Client: What is the target?

Consultant: A bacterial protein with a START domain of the coenzyme Q-binding COQ10 type.

Target sequence: MRIARLDYKQHLSVSLEEAWRFFSDPRNLPKITPAWLSFSITSEVPERIYPGLIITYRIKPLLGIPMTWVTEITHLIEPRYFVDEQRFGPYSFWHHQHIFKEKEDGVEVRDIVHYALPLGPLGRLVRELTVERKLHEIFSFRRRALADIFNSKSAANS

Client: Where does it meet my design, a 94-residue minibinder?

Starting sequence: DEELITLITLIIVKANKQLNMKALKQIEKEYKQVAKELKNSKDDDEDDEEERKRRKQRLKGLKQMIKELKKSIKELQKAIKELVRKYERLRRRR

Predicted structure:
Amino acid sequence: MRIARLDYKQHLSVSLEEAWRFFSDPRNLPKITPAWLSFSITSEVPERIYPGLIITYRIKPLLGIPMTWVTEITHLIEPRYFVDEQRFGPYSFWHHQHIFKEKEDGVEVRDIVHYALPLGPLGRLVRELTVERKLHEIFSFRRRALADIFNSKSAANS
Amino acid sequence: DEELITLITLIIVKANKQLNMKALKQIEKEYKQVAKELKNSKDDDEDDEEERKRRKQRLKGLKQMIKELKKSIKELQKAIKELVRKYERLRRRR
């Protein structure tokens, strides 16, 4: 199983507490996910995440085919860190670290994703032709959406 | 190009179904183990009461996952049939 790694950093002009409140509320995920994915949460979710929490999603990543994705929050150190891992879904492996570092003028948000696709050598080929590009598009949209949400507020108040 | 994208999608959907079937077996086994542990637990201290509570919550999550897996497998089987029909139509046009 070959594991691919994604590592994205973004500075947001908000307090650590405001960033934590946003990212630790799963209902905010659709706001930072592109519309073409048709991303929706299908389970009941609490106001705050906790270790052991199961979250169920529905996505349509290819040709409108619905796929179920279920994750578990496996680690949490409020307000600096949490991990979601796939229990089942489109990947053979999915591990996503969310890291929040307080900075002088805001917060640095870091996303470290390790993932693998099924089907061994064929999965590697599919990853290189399609999935890696789609994941890049998803995280590029996320970056722009977060900038609109948080830096737009800062610009308006400045 | 449409034929290739359909074939790739079919391969991905088939692989996802296989993963879901494996996960279902594993989660059903875990459900049975946790249920057995909960049934066999008997204790009169605070730590054991809290552990029983965590096991009950775990059992609910496992049951939810079993429901979602069965639903997902069924939806994927339907999608595979539709993708096969689409792929066959696209091949004939060539």
């Amino acid at each position: 199983m070959r594991i691919a790694r994604l590592d994205y950093k973004q500075h947001l002009s908000v307090s650590l507490e405001e960033a934590w409140r946003f990212f630790s509320d799963p209902r905010n995920l659709p706001k930072i996910t592109p519309a073409w994915l048709s991303f929706s949460i299908t389970s009941e979710v609490p106001e705050r995440i906790y270790p052991g929490l199961i979250i169920t999603y529905r996505i349509k990543p290819l040709l409108g085919i619905p796929m179920t994705w279920v994750t578990e929050i496996t680690h949490l150190i409020e307000p600096r860190y949490f991990v979601d891992e796939q229990r089942f879904g489109p990947y053979s492996f999915w591990h996503h670290q969310h890291i929040f570092k307080e900075k002088e003028d805001g917060v640095e948000v870091r996303d470290i994703v390790h993932y693998a696709l099924p089907l061994g050598p064929l999965g590697r080929l599919v990853r290189e032709l399609t999935v890696e590009r789609k994941l890049h598009e998803i995280f590029s949209f996320r970056r722009r959406a977060l900038a609109d949400i948080f830096n737009s507020k800062s610009a308006a108040n400045s | 190009d449409e034929e290739l994208i359909t074939l790739i999608t079919l391969i991905i959907v088939k692989a996802n179904k296989q993963l879901n079937m494996k996960a279902l077996k594993q989660i059903e086994k875990e459900y049975k183990q946790v249920a057995k542990e909960l049934k066999n637990s008997k204790d009169d201290d605070e730590d054991d009461e809290e552990e029983r509570k965590r096991r009950k919550q775990r059992l609910k999550g496992l049951k939810q996952m079993i429901k979602e897996l069965k639903k997902s497998i069924k939806e994927l089987q339907k999608a595979i049939k539709e993708l096969v029909r689409k792929y066959e139509r696209l091949r004939r046009r060539r």

Consultant: The binder's two helices lie across strands bearing target I54, T56, V70 and F88, and nearby loops bearing target L62, L63 and P118. All structures and binding changes here are computed, and none is confirmed by measurement. Each variant is compared with the template, the best design so far.

Client: Is E82R an improvement or a regression over the starting design?

Consultant: Neither; it is predicted to perform on par. This second-helix glutamate has no consistent partner, and arginine only brushes target I65. The template stays.

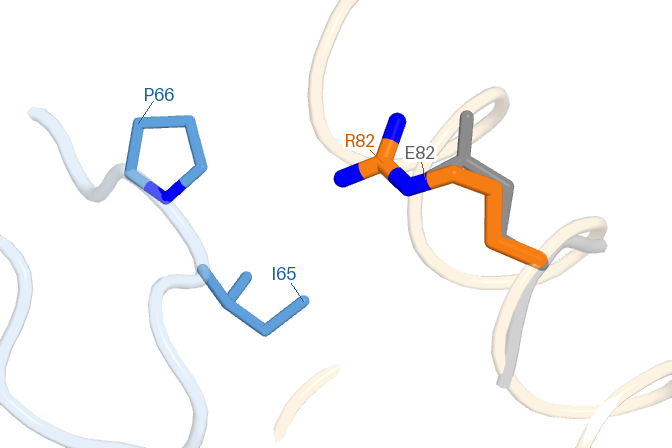
E82R near target I65 and P66, with the old side chain gray, the new one orange and target residues blue. In every panel, a dashed line is a polar contact in that particular model; only those that persist from model to model count as bonds in the text.

Client: How do E68Y, L76Y and L83K together alter the interaction?

Consultant: It is predicted to weaken. Both second-helix tyrosines gain backbone hydrogen bonds, Y68 to target Y57 and Y76 to target P66, but lysine gives up the leucine's contact with target I65. The binder shifts, and its first helix loses contacts with target L62, L63 and P118, which may outweigh the new bonds.

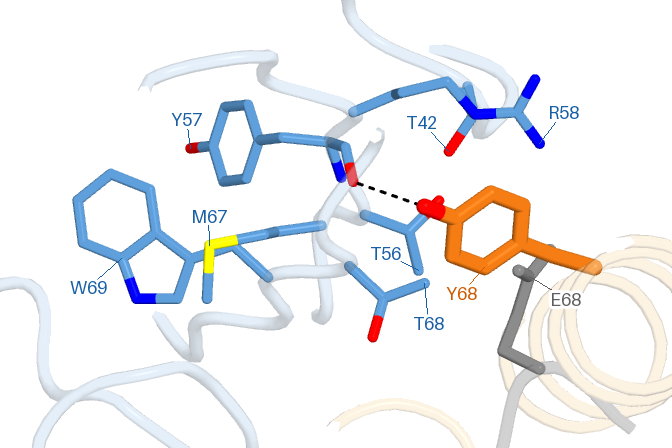
E68Y among target T42, T56, Y57 and T68.

Client: Does M65K damage the interface?

Consultant: Yes, predicted binding suffers severely. This second-helix methionine nestles among target I54, V70, R87 and F88; with lysine, no reliable bound arrangement emerges. A positive charge probably fits poorly in a largely nonpolar patch beside an arginine.

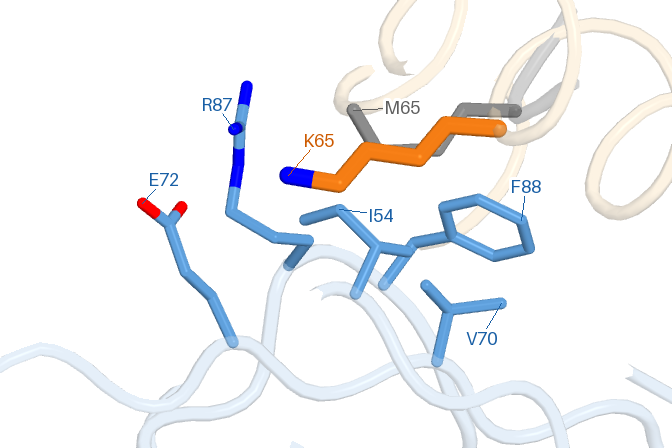
M65K laid onto the template's pose, with target I54, V70, R87 and F88.

Client: Do T9V, I12Y and A79G make this a better binder?

Consultant: Yes, by prediction, and this becomes the template. On the first helix, V9 adds target L62 to the threonine's contact with L63. Y12 keeps target L62, trades V126 for M67, P90 and P118, and hydrogen-bonds to the P90 backbone. Position 79 skims target I65 either way. Tyrosine's broad ring and hydroxyl look useful, but the mutations share the credit.

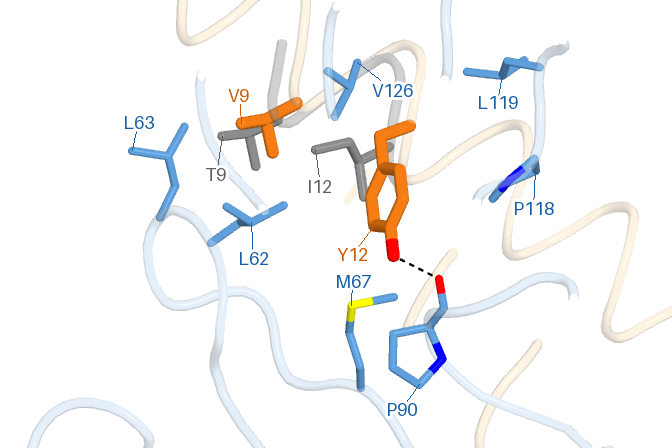
I12Y and T9V with target L62, L63, M67, P90 and P118.

Client: With K86R, is binding increased, decreased or unchanged?

Consultant: About unchanged, in the model. Late in the second helix, both positive side chains merely graze target L63. The template stays.

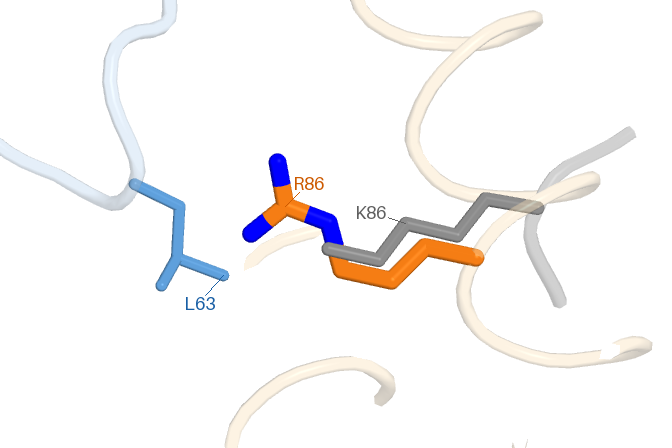
K86R beside target L63.

Client: Would I11F, Y12Q and Q64S tighten or loosen the grip?

Consultant: Loosen it, the predictions say. F11 loses the isoleucine's contact with target L122, and S64 loses the glutamine's faint ones. Q12 hydrogen-bonds to target T130 but leaves M67, P90 and P118, perhaps a poor exchange for the ring.

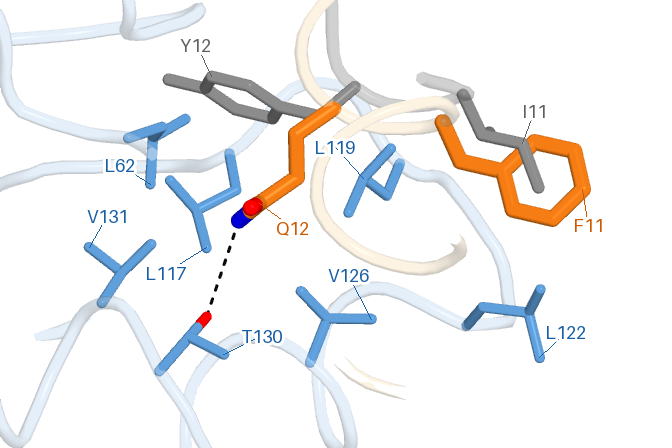
Y12Q and I11F with target L62, L119, L122, V126 and T130.

Client: Are Y12F, R58E and Q64W an improvement or a regression?

Consultant: A predicted regression. F12 retains the ring contacts but lacks the hydroxyl that bonds to target P90. Reversing the charge at binder position 58 breaks its salt bridge with target E72, while W64 settles against target S43. Either lost polar link could be responsible.

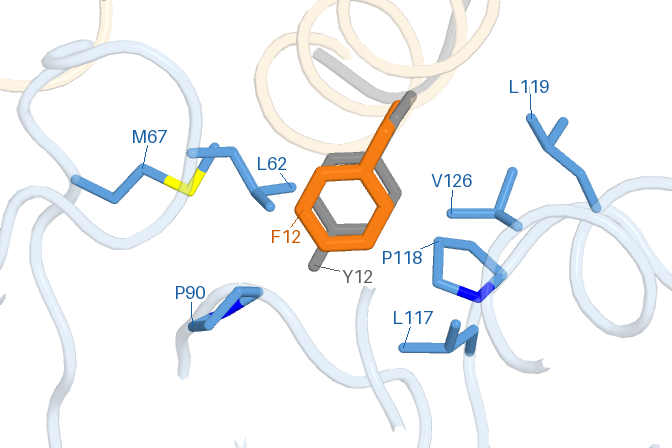
Y12F with target L62, M67, P90 and P118.

Client: What does E68A do to the interaction?

Consultant: It enhances it, by prediction, and is carried forward. Alanine touches target T56 just as glutamate does. Elsewhere, binder K60 gains a salt bridge with target E44, while binder E30 loses one with target R87. A small, uncharged side chain may let the helix sit more comfortably on the strand.

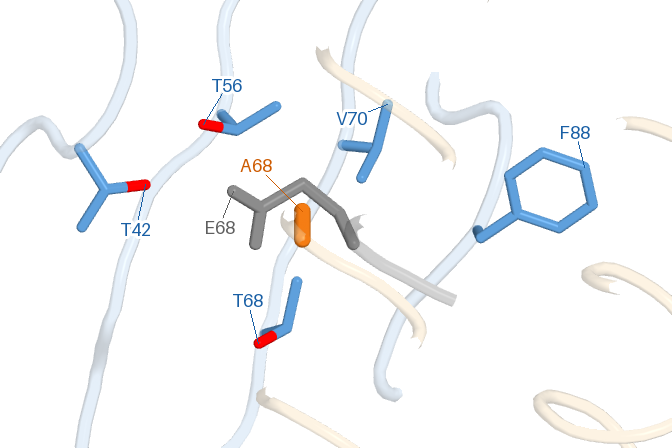
E68A with target T56, T68 and V70.

Client: Does D43T harm the interface?

Consultant: No, predicted binding holds about level. This binder loop position makes no lasting contact with either side chain, and the template stays.

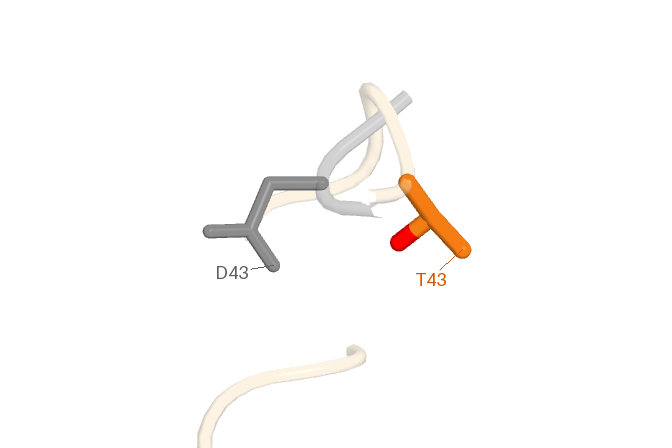
D43T, with no target residue close enough to draw.

Client: Is the binder better with N20S, A23V and E82R?

Consultant: Yes, it is expected to be, and all three enter the template. On the first helix, S20 meets target F88 where asparagine has no stable contact, and V23 keeps the alanine's contact with that ring. Binder L19 joins them as I27 and M65 withdraw from it. R82 now hydrogen-bonds to the target L63 backbone, though it brings no clear gain alone in the starting design.

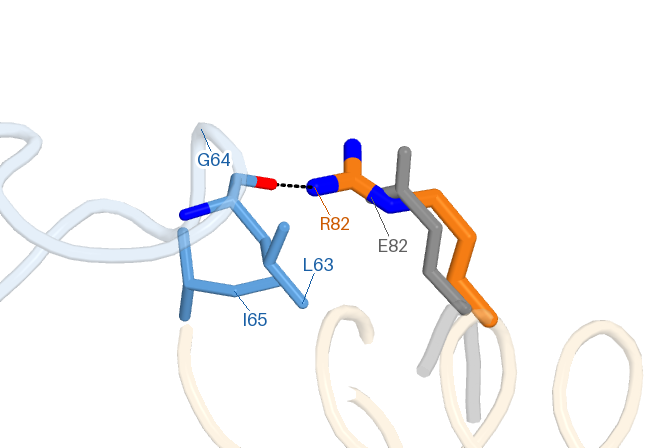
E82R with target L63, G64 and I65.

Client: How would you classify the effect of G61E on binding?

Consultant: Sharply decreased, as modelled. Both residues only skim target I54, but elsewhere on the second helix Q57 leaves target Y50 and A68 leaves target T56. Glycine may permit a close approach that a charged side chain obstructs.

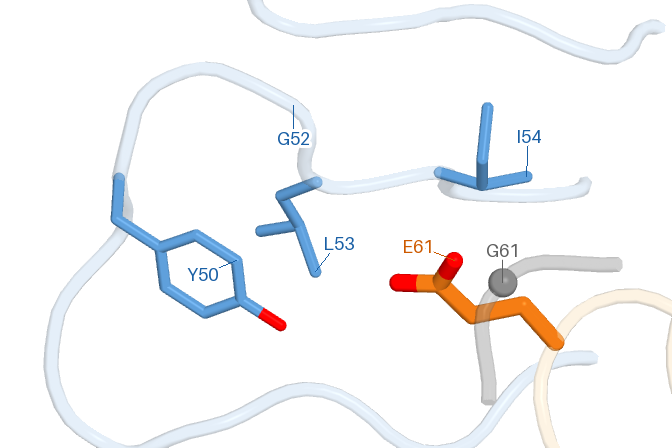
G61E near target Y50, L53 and I54.

Client: Would S72Q tighten the grip or loosen it?

Consultant: Loosen it greatly, by prediction. This second-helix serine hydrogen-bonds to target T68. Glutamine does too, adding a backbone bond and contact with target M67. The contacts don't explain the loss; the longer side chain may crowd the strand.

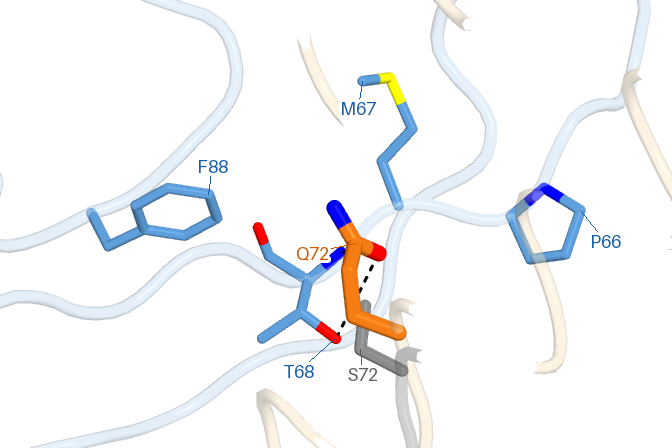
S72Q with target P66, M67 and T68.

Client: Is L69F a step forward or back?

Consultant: A large predicted step back. The second-helix leucine rests against target F88, and phenylalanine also reaches target T68 and V70. However, binder V9, S20 and Q57 lose contacts, suggesting that the ring's bulk disturbs how both helices sit.

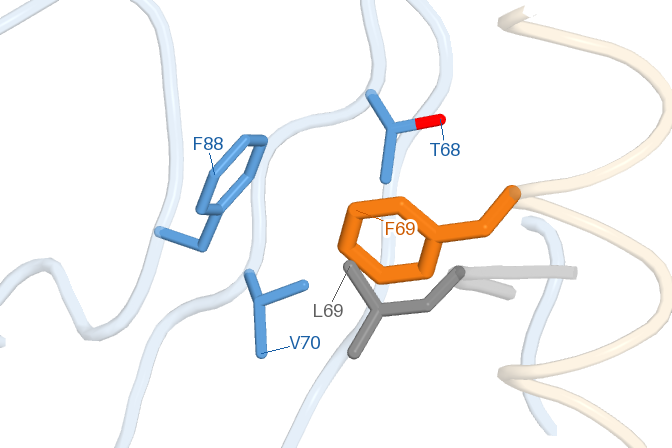
L69F with target T68, V70 and F88.

Client: How do Y12F, Q57M and R58H change the interaction?

Consultant: The model has it greatly diminished. F12 again lacks the bond to target P90, M57 has a weaker hold on target Y50, and H58 loses the arginine's light contact with target I54 and E72. Both Y12F variants also replace binder R58, so the hydroxyl's own worth remains uncertain.

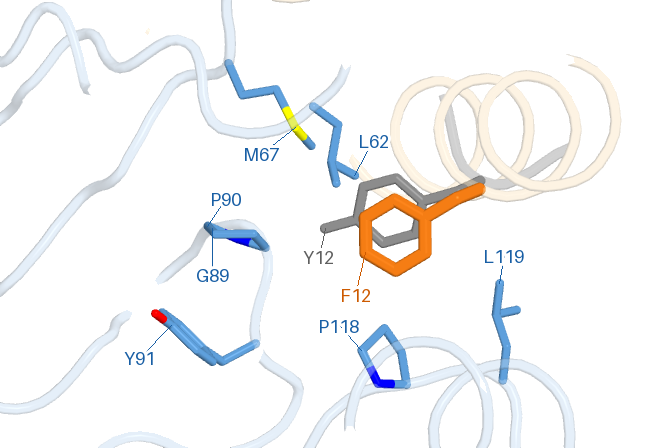
Y12F with target L62, M67, P90 and P118.

Client: Does S20N damage the interface?

Consultant: Yes, binding is expected to suffer. Restoring asparagine leaves only a glancing contact with target F88, and binder L19 loses the ring too. This isolates position 20: serine helps, plausibly because its small size lets the helix approach.

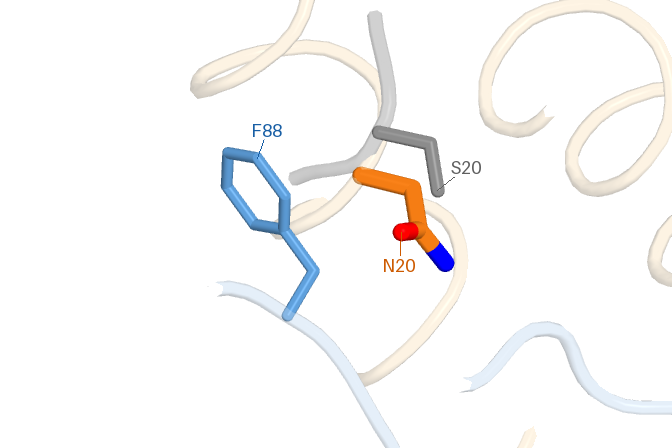
S20N beside target F88.

Client: Do R58M, A68V and K86E make a better binder?

Consultant: No, a much worse one, by prediction. M58 and E86 lose their predecessors' slight contacts, and V68 touches target T68 instead of T56. Binder K60 also loses its salt bridge to target E44. Branched valine may be too bulky, but it isn't tested alone.

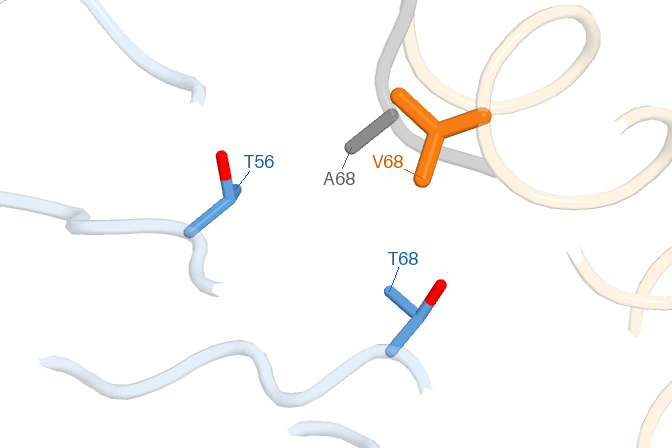
A68V with target T56 and T68.

Client: Is binding increased, decreased or unchanged with S72A?

Consultant: Increased, as computed, so it joins the template. Alanine replaces the serine's hydrogen bond to target T68 with nonpolar contact, and binder R58 regains its salt bridge with target E72. Given the glutamine result, a compact fit seems to matter more here than hydrogen bonding.

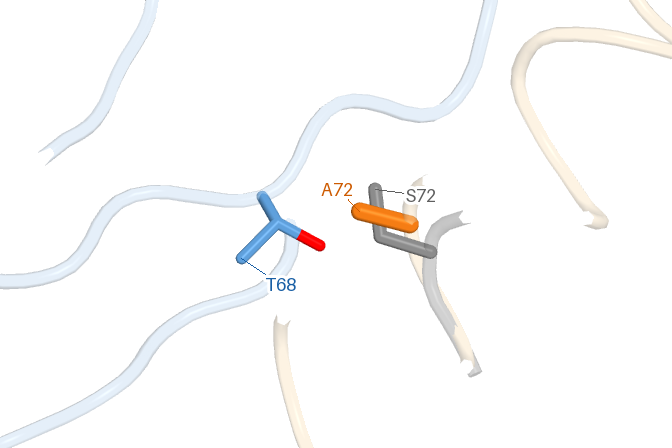
S72A beside target T68.

Client: Would K22I, G61E and R85K tighten or loosen the grip?

Consultant: The predicted grip loosens greatly. Positions 22 and 85 stay clear of the target before and after. E61 now presses against target I54, while binder K60 and Q64 lose target E44 and S43. G61E is the likely cause, given its similar effect alone.

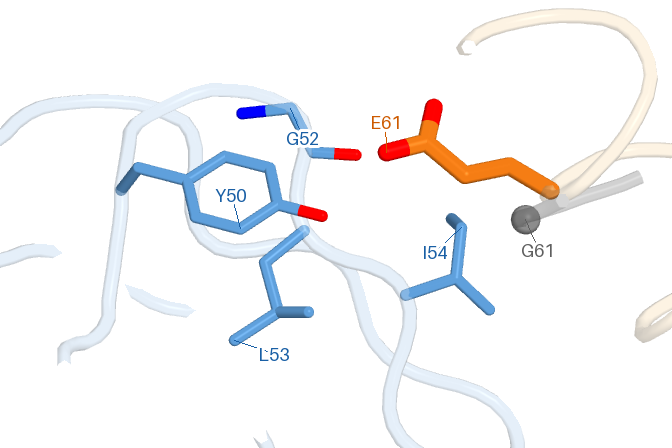
G61E with target Y50, G52 and I54.

Client: Which design comes out best overall?

Consultant: The one carrying T9V, I12Y, N20S, A23V, E68A, S72A, A79G and E82R. Its predicted binding is far better than the start's, and its interface is modelled with confidence.

Final sequence: DEELITLIVLIYVKANKQLSMKVLKQIEKEYKQVAKELKNSKDDDEDDEEERKRRKQRLKGLKQMIKALKKAIKELQKGIKRLVRKYERLRRRR

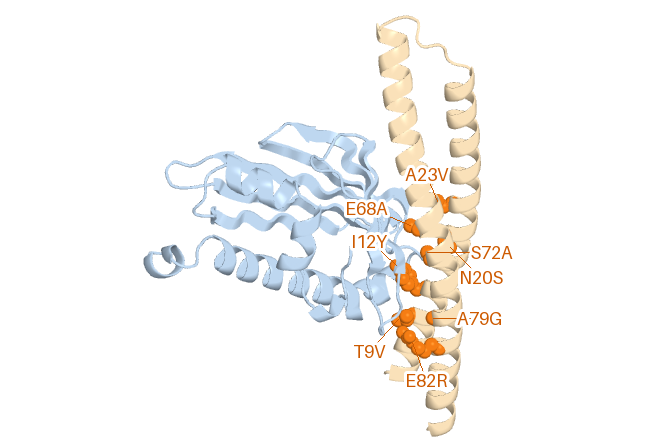
The final complex, with the target pale blue, the binder pale orange and side chains that differ from the start as orange spheres.

Client: What does this target want from a binder?

Consultant: The predictions favor close, largely nonpolar contact. On the second helix, that means glycine at 61 by target I54, alanines at 68 and 72 against target T56 and T68, methionine at 65 on target I54 and V70, and leucine at 69 on target F88. On the first, they favor a small serine at 20, which meets target F88 alongside binder L19 and V23.

With less certainty, since these change only in groups, they favor valine at 9 against target L62 and L63, tyrosine at 12 bonded to target P90, and arginine at 58 paired with target E72. Binder positions 43 and 86 tolerate the single swaps tried.

They argue against charge at 61 or 65 and extra bulk at 20, 68, 69 or 72, even where a larger side chain offers more contacts.